Engineer: The target is a FabZ family 3-hydroxyacyl-ACP dehydratase from Burkholderiales: MNFDAAHILHVMPQRYPMLLIDRFEALPDPERGLAFKNITLNEPCYQHVQGTPVADEMLAYPLALLLESFGQGVGLLLSQQGFLAQTQEQWAVVFGEFIGVEVKGGAYPGDRLRHEIKLDLVSATMAVASGETRVGERSIVSYRSVKVFRVPHATLVRELSDA

The starting nanobody, numbered sequentially along its chain, is: QVQLQESGGGLVQPGGSLRLSCAASGSTSGFFFAGWYRQPPGKQREWVATILHGHSIVYADSVKGRFAISRDNAKNTVYLQMNDLKPEDTAVYYCNAIFGGLESWGQGTQVTVSS

In silico complex, binder last:
């Protein structure tokens, strides 16, 4: 099941500046999915960048946001699996520990993050995912194990709003 | 505008412990994301640990089991408890944090592990 922006907004509780997925694409294997985030110069994380020349490392997309973006992709894939099946409006995912995260490179304005996601385990209250993030042909981050739990949607919205 | 200030670095013997602090100042009521990086002598800055939204924690493999990241939102402070320190942990440690999408970096604090 592919999600356009309207479907993503329907499923995901996150909003600006913390909604970090632009597109989601289902794969033939229902336990796999693709999630995408375009990185632009107009991202909030670049509002402090001034002057010229600008060092390349100042333009790297923050790792924390990249990891959050991958996690949001996992959440979208889980929504297709019925992990939020009681009512999607009542439940959201909260991430536990990421294990085996390897940073191989970075992403910059003009790049598109491609999160390739696989669900390794899905139970009533938790799931485990693995995958990697690519920019073009480059693998920039890999994830051996990401554990996620479901929580009431209202709890997640309050945490995002306190920002 | 948010400013970050690290503290707690110093000289420690192998096997020892240090706790780094990163205090945020400015108009904010909490971290969305926070993390620690380090730059060993003559090497590139490398990632150490991150707290994601919703309190999820991610560690680099080289520090997992020895380091613990935490935060105190009431004090706008992020901590890195470093245990079982090794000579290869010697580096300048930088914190960063993201508030409302804006990334901020501290100035760094030196950690030296030597006999």
């Amino acid at each position: 099941m592919n999600f356009d922006a309207a479907h993503i907004l329907h499923v995901m509780p996150q909003r600006y500046p913390m909604l970090l997925i632009d597109r989601f694409e289902a794969l033939p294997d229902p336990e796999r999915g693709l999630a995408f985030k375009n990185i632009t110069l107009n991202e909030p994380c670049y509002q402090h960048v001034q002057g010229t020349p600008v060092a390349d490392e100042m333009l790297a997309y923050p790792l924390a946001l990249l990891l959050e973006s991958f996690g949001q992709g996992v959440g979208l894939l889980l929504s297709q699996q019925g992990f939020l099946a009681q009512t999607q409006e009542q439940w959201a995912v909260v991430f536990g520990e990421f294990i085996g995260v390897e940073v191989k490179g970075g992403a910059y304005p003009g790049d598109r993050l491609r999160h390739e996601i696989k669900l390794d385990l899905v139970s009533a209250t938790m799931a485990v995912a693995s995958g990697e993030t690519r920019v073009g042909e480059r693998s920039i981050v890999s994830y051996r194990s990401v554990k996620v739990f479901r929580v009431p949607h209202a709890t997640l919205v309050r945490e995002l709003s306190d920002a | 505008q948010v400013q970050l200030q690290e503290s707690g670095g110093g000289l420690v013997q192998p096997g020892g412990s240090l706790r780094l602090s990163c205090a945020a100042s400015g108009s904010t009521s909490g971290f969305f994301f926070a993390g620690w990086y380090r730059q060993p002598p003559g090497k590139q800055r490398e990632w150490v640990a991150t707290i994601l939204h919703g309190h999820s924690i991610v560690y680099a493999d080289s520090v997992k089991g020895r380091f613990a990241i935490s935060r105190d939102n009431a004090k706008n402070t992020v901590y890195l408890q470093m245990n079982d320190l090794k000579p290869e942990d010697t580096a300048v440690y930088y914190c960063n944090a993201i508030f409302g999408g804006l990334e901020s970096w501290g100035q760094g604090t030196q950690v030296t592990v030597s006999s």

What is the site?

Analyst: It spans the target's helix at Leu63 to Glu68, the strand at Val94 to Phe98, loops around Met18 and Cys45, and the tail near Leu160. Structures and binding effects here are predicted from modelled interfaces, not measured.

Engineer: In the binder's CDR2, His53 touches target Glu159 and Leu160, while Ser56 hydrogen-bonds to target Phe95's backbone. Do H53Q and S56D compromise recognition?

Analyst: Yes, predicted recognition is badly compromised. No reliable pose emerges, so neither mutation can be singled out.

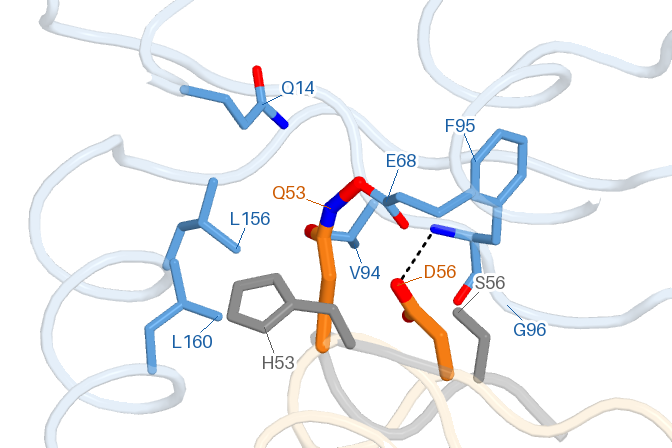
H53Q and S56D near target Glu68, Phe95 and Leu160, with old side chains gray, new ones orange and target residues blue. These views use one predicted model apiece and draw its polar contacts as dashes; only those that persist from model to model count as bonds in the text.

Engineer: Binder Ile57 grazes target Gly96 to Phe98. With I57T, would binding suffer?

Analyst: No, predicted binding improves, making this the current lead. Thr57 forms a backbone hydrogen bond with target Phe98, and binder Thr50 reaches target Leu67. CDR2 may sit better against the strand.

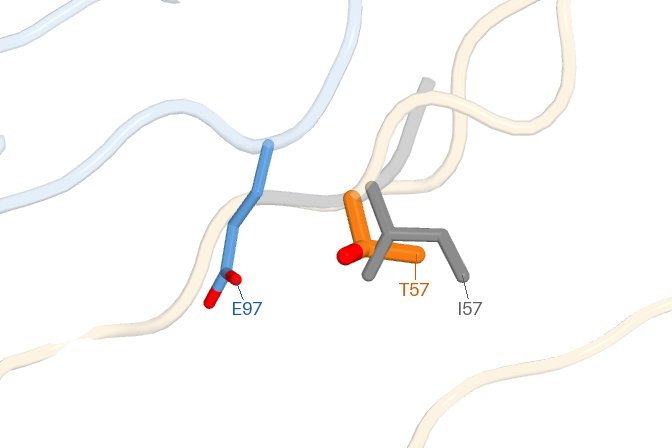
I57T beside target Glu97.

Engineer: Binder His53 brushes the target's tail, Val58 covers its Leu67, Phe98 and Val101, and CDR3's Leu102 meets its Gln47 and His48. Is the H53A, V58S, L102V variant less sticky?

Analyst: Yes, far less in the model. Ala53 has no lasting contact, Ser58 keeps only Val101, and Val102 only Gln47. Together, the smaller side chains probably sacrifice too much packing.

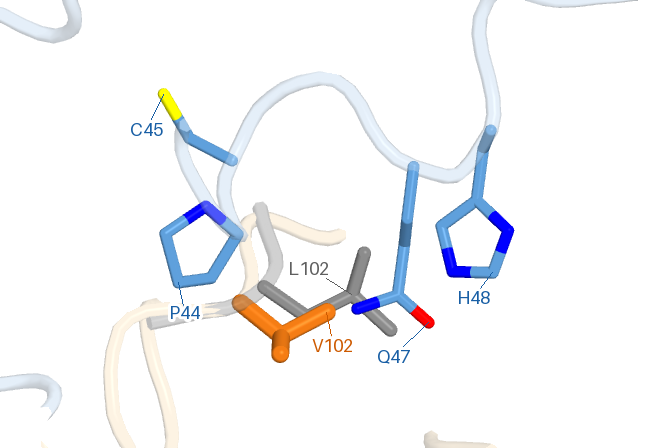
L102V near target Gln47 and His48.

Engineer: CDR1's Phe33 rests on target Met18, Ala64 and Glu68. Binder Tyr59 skims target Glu97 and Val101, and binder Gly100 skims Pro17 and Pro44. Is F33Q, Y59W, G100A a worse binder than the current lead?

Analyst: Yes, much worse by prediction. Trp59 packs against Glu97 and Ala100 stays peripheral, while Gln33 only grazes its partners. Lost hydrophobic packing is a plausible cause.

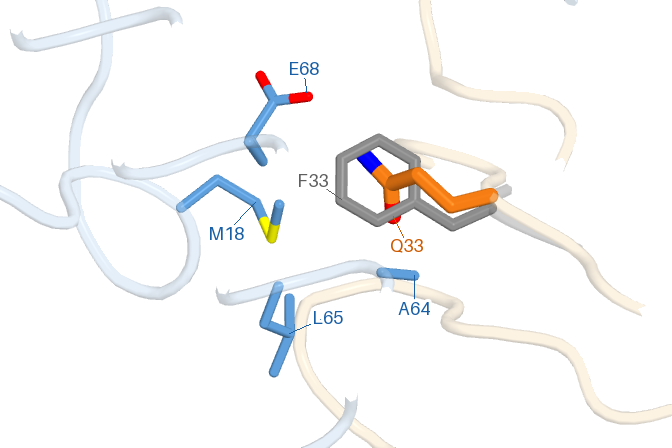
F33Q facing target Met18, Ala64 and Glu68.

Engineer: Binder Tyr59 makes those light contacts, and Gly101 shares a backbone hydrogen bond with target Cys45. Do Y59I and G101K compromise recognition?

Analyst: Yes, severely in the prediction, with no dependable pose. Lysine may not fit where glycine does, but either mutation could be responsible.

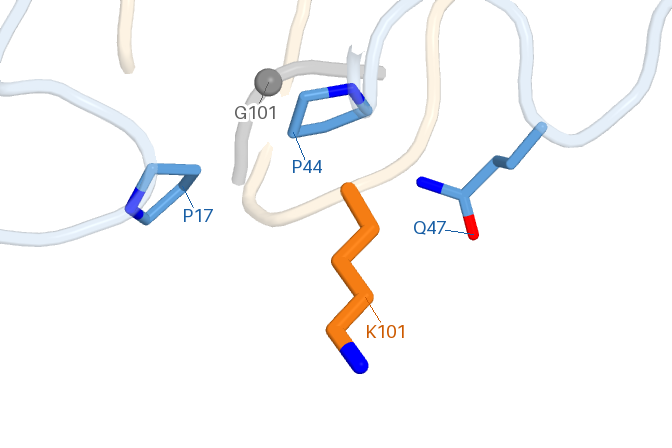
G101K laid onto the earlier pose, near target Pro17, Pro44 and Gln47.

Engineer: Binder Ser56 touches target Phe95 and bonds to Gly96's backbone, while binder His53 and Tyr59 touch lightly. Would binding suffer with H53G, S56H and Y59R?

Analyst: Yes, predicted binding drops sharply. His56 bonds to Phe95's backbone, but Gly53 and Arg59 hold no stable contacts, and Thr50 leaves target Leu67. CDR2 may lose its seating.

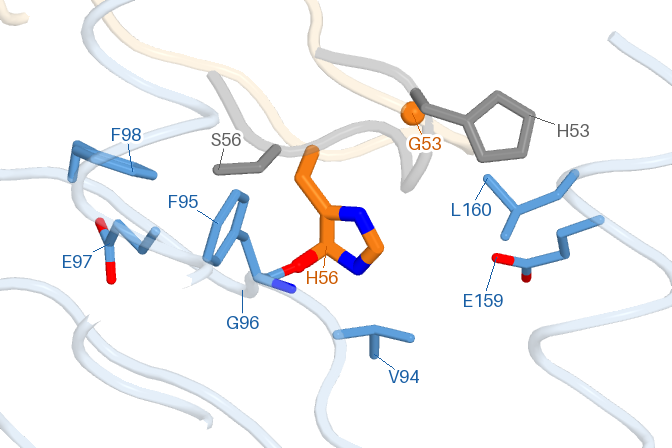
S56H and H53G near target Val94 to Phe98 and Leu160.

Engineer: Take that same Ser56, on the target's strand. Does S56W alone make the binder less sticky?

Analyst: Yes, the model has it less sticky. Trp56 covers target Val94 to Gly96, but the hydrogen bonds from binder positions 56 and 57 vanish, and binder Leu52 leaves target Leu67. The large ring probably props CDR2 away.

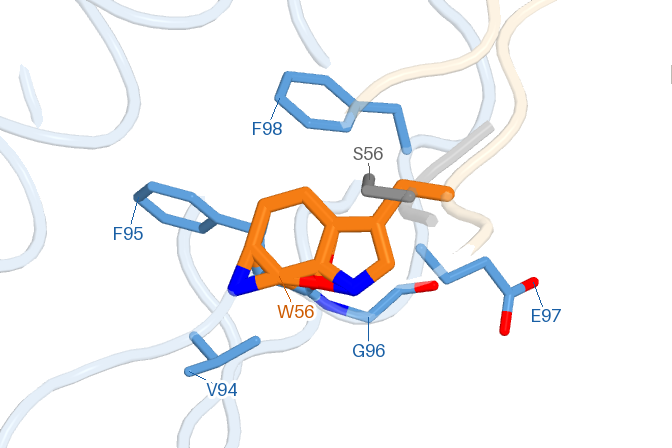
S56W against target Val94 to Phe98.

Engineer: Binder Phe33 sits on target Met18, Ala64 and Glu68, Gly54 grazes target Phe95 and Glu159, and Ser56 bonds to the strand. Is F33L, G54M, S56A a worse binder?

Analyst: No, it is predicted to bind better and becomes the current lead. Leu33 keeps Met18 and Ala64, Ala56 keeps Phe95, and Met54 reaches target Val94 and Leu156. Added hydrophobic contact may help, though the credit cannot be divided.

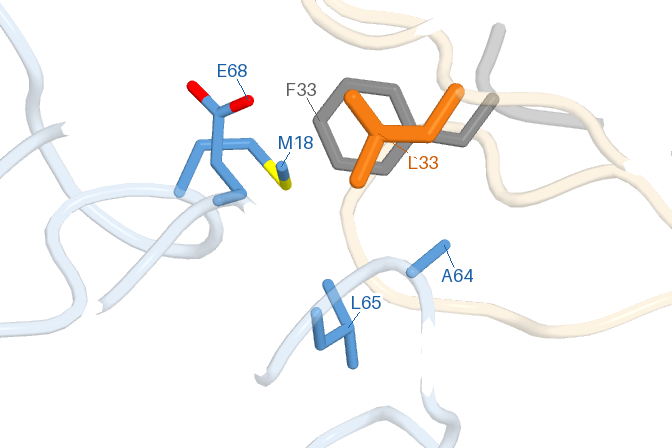
F33L near target Met18, Ala64 and Glu68.

Engineer: Binder Leu33 and Met54 hold those contacts, and Leu102 lies against target Gln47 and His48. Do L33P, M54G and L102R compromise recognition?

Analyst: No, predicted recognition is about the same, and the lead stays. Pro33 keeps only Met18 and Gly54 loses its packing, but Arg102 hydrogen-bonds to Gln47, and binder Leu52 and Ala56 gain contacts. Gains may offset losses.

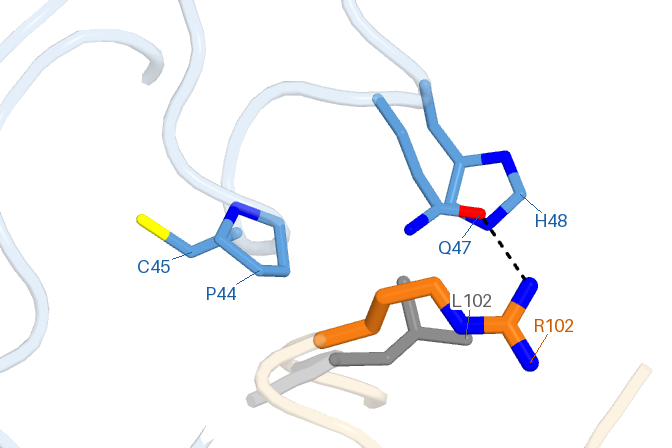
L102R near target Gln47 and His48.

Engineer: Binder Gly100 skims target Pro17, Met18 and Pro44. Would binding suffer with G100R?

Analyst: No, it is expected to hold steady, so the lead is unchanged. Arg100 only brushes the prolines, suggesting that it stays largely exposed.

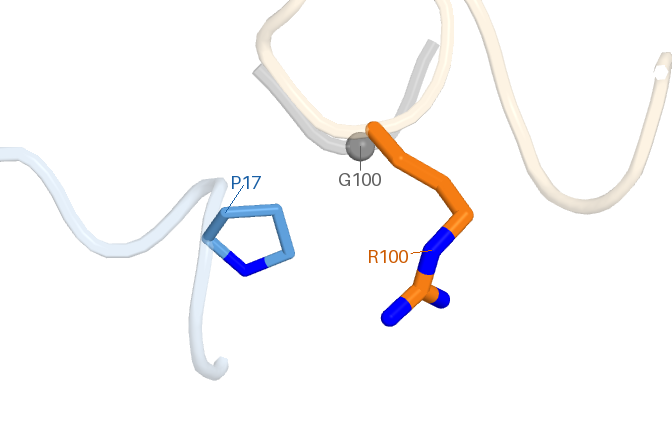
G100R beside target Pro17.

Engineer: Binder Phe31 touches target Met18, and Leu52 touches target Ala64, Leu67 and Phe98. Is the F31M, L52M variant less sticky?

Analyst: No, it is modelled as stickier and becomes the current lead. Met31 adds target Leu156, and Met52 adds Glu68 and Phe95. Flexible methionines may fill this surface better, outweighing losses that include Thr57's backbone bond and Leu33's contact with Met18.

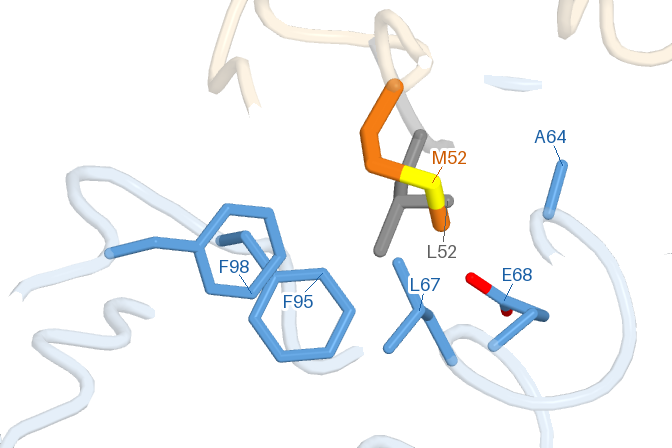
L52M among target Ala64, Leu67, Glu68, Phe95 and Phe98.

Engineer: Binder Leu33 now rests on target Ala64. Is L33D a worse binder?

Analyst: Yes, far worse by prediction. Asp33 still touches Ala64 but puts negative charge near target Glu68. Repulsion probably disturbs the interface, and binder Met31, Met52 and His53 each lose a contact.

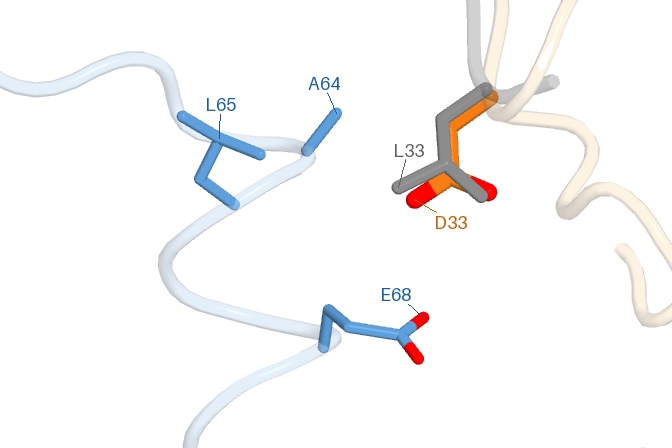
L33D near target Ala64, Leu65 and Glu68.

Engineer: Binder His53 now hydrogen-bonds to target Glu68 and packs against Val94 and Leu156. Does H53R compromise recognition?

Analyst: Yes, greatly in the model. Arg53 loses all of these and merely grazes target Glu159 and Leu160. Histidine's fit seems to matter more than offering Glu68 a positive charge.

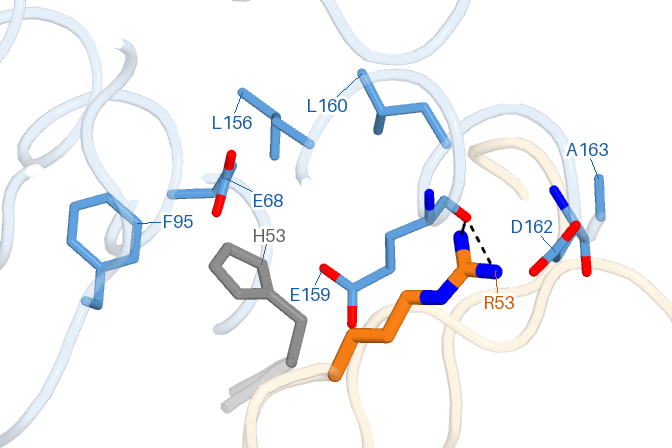
H53R near target Glu68, Leu156, Glu159 and Leu160.

Engineer: Binder Phe32 brushes target Arg158, and CDR3's Ile98 packs against target Pro62 and Leu65. Would binding suffer with F32N and I98V?

Analyst: Yes, predicted binding falls steeply. Asn32 meets target Met18, Val98 loses Pro62, and the pose shifts. That shift may explain why binder Met52 leaves target Ala64 and Phe95.

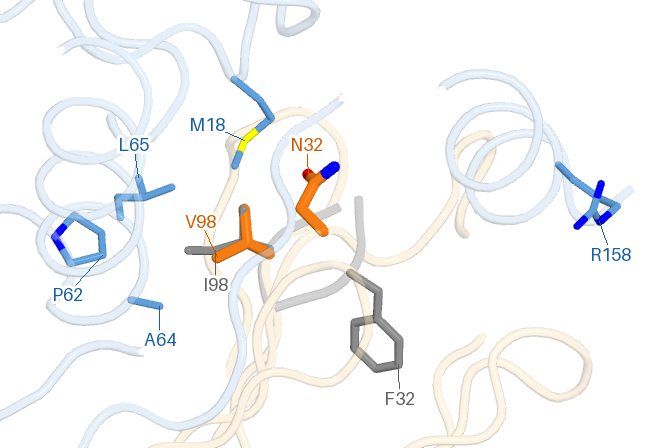
I98V and F32N near target Met18, Pro62, Leu65 and Arg158.

Engineer: Binder Met54 covers target Val94, Phe149 and Leu156, and Ala56 sits on target Phe95 and Phe98. Is the M54I, A56V variant less sticky?

Analyst: Yes, it is predicted to be less sticky. Val56 adds target Gly96, but Ile54 trades Phe149 and Leu156 for Glu159. Binder Met31 and His53 lose Leu156 too. Branched side chains may fit poorly here.

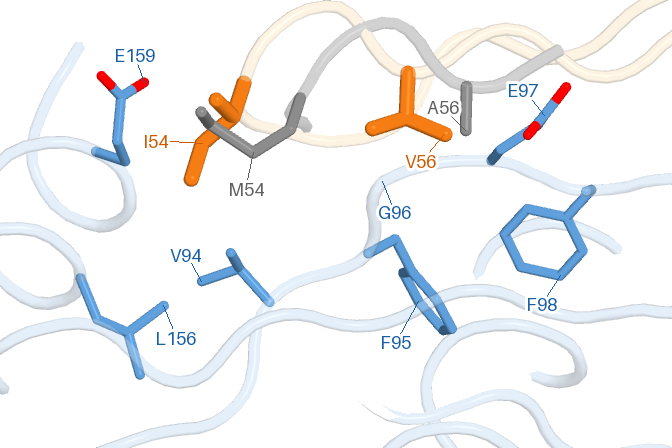
A56V and M54I near target Val94 to Phe98, Leu156 and Glu159.

Engineer: Binder Thr28 and Phe99 both graze target Arg158. Is T28I, F99L a worse binder?

Analyst: No, predicted binding is about equal, and the lead stands. Both new residues touch only lightly, which probably explains the tolerance, although binder Met31 loses target Leu156.

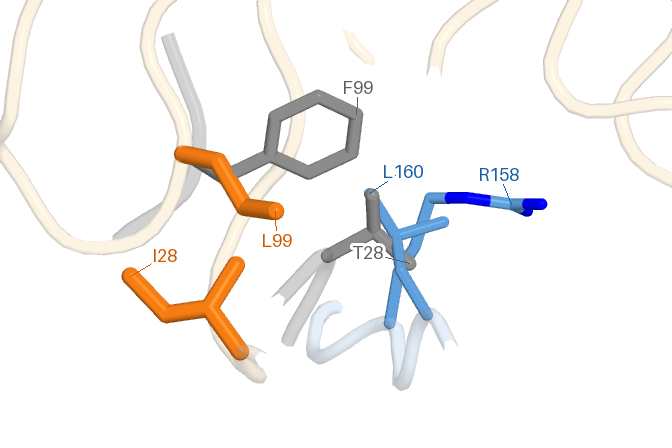
T28I and F99L near target Arg158 and Leu160, with the old binder laid onto the new pose.

Engineer: Binder Gly30 shares a backbone bond with target Arg158, Ile98 touches target Pro62 and Leu65, and Leu102 touches target Pro44 and Gln47. Do G30S, I98V and L102R compromise recognition?

Analyst: Yes, predicted recognition weakens. Ser30 loses the bond and Val98 loses Pro62. Arg102 gains a salt bridge to target Asp162, apparently too little to compensate.

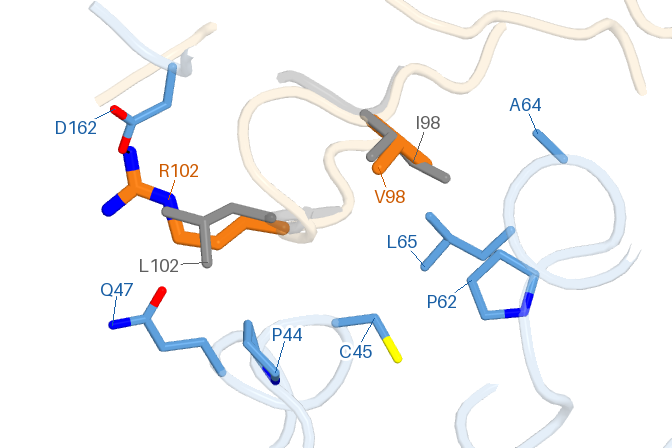
L102R and I98V near target Gln47, Pro62, Leu65 and Asp162.

Engineer: Binder Thr57 now only skims target Phe98. Would binding suffer with T57K?

Analyst: Yes, predicted binding declines. Lys57 restores the backbone bond to Phe98, so that bond alone is no guarantee. The cost may lie elsewhere, as binder Met31, Met52 and Glu103 lose target Leu156, Ala64 and Cys45, respectively.

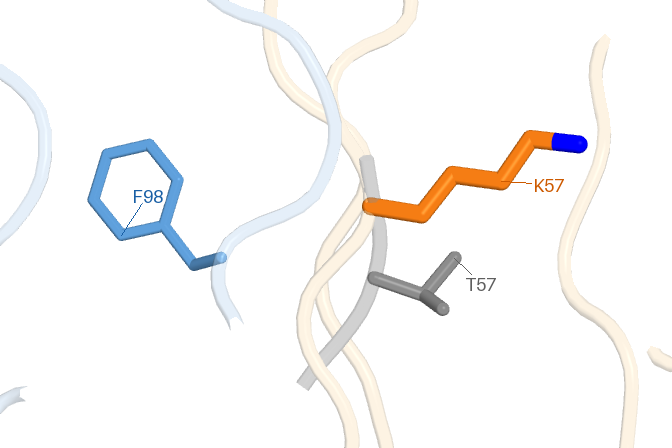
T57K beside target Phe98.

Engineer: Which design is best overall?

Analyst: The one carrying F31M, F33L, L52M, G54M, S56A and I57T, predicted to bind far better than the start, with a confidently modelled interface: QVQLQESGGGLVQPGGSLRLSCAASGSTSGMFLAGWYRQPPGKQREWVATIMHMHATVYADSVKGRFAISRDNAKNTVYLQMNDLKPEDTAVYYCNAIFGGLESWGQGTQVTVSS

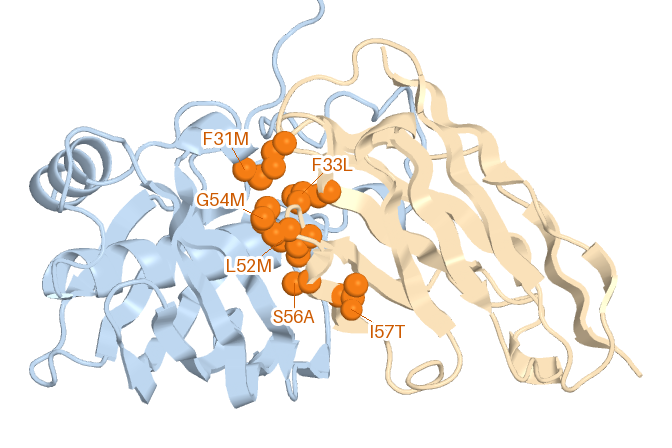
The final complex, with the target pale blue, the binder pale orange and side chains differing from the start as orange spheres.

Engineer: What does this target want from a binder?

Analyst: The predictions favor hydrophobic packing centered on CDR2. Binder Met52 bridges the target's helix and its Phe95 and Phe98, while Met31 and Met54 converge on target Leu156. Histidine suits binder position 53, bonding to target Glu68. Position 33 favors a nonpolar residue, 56 a small one, and 57 threonine.

They also support keeping binder Trp47, Val58 and Ile98 for packing, and Gly30 and Gly101 for backbone bonds, though no single mutation tests these. Binder positions 28, 99 and 100 look tolerant. The predictions disfavor negative charge at 33, arginine at 53, a bulky ring at 56, lysine at 57, and new polar contacts that cost existing packing.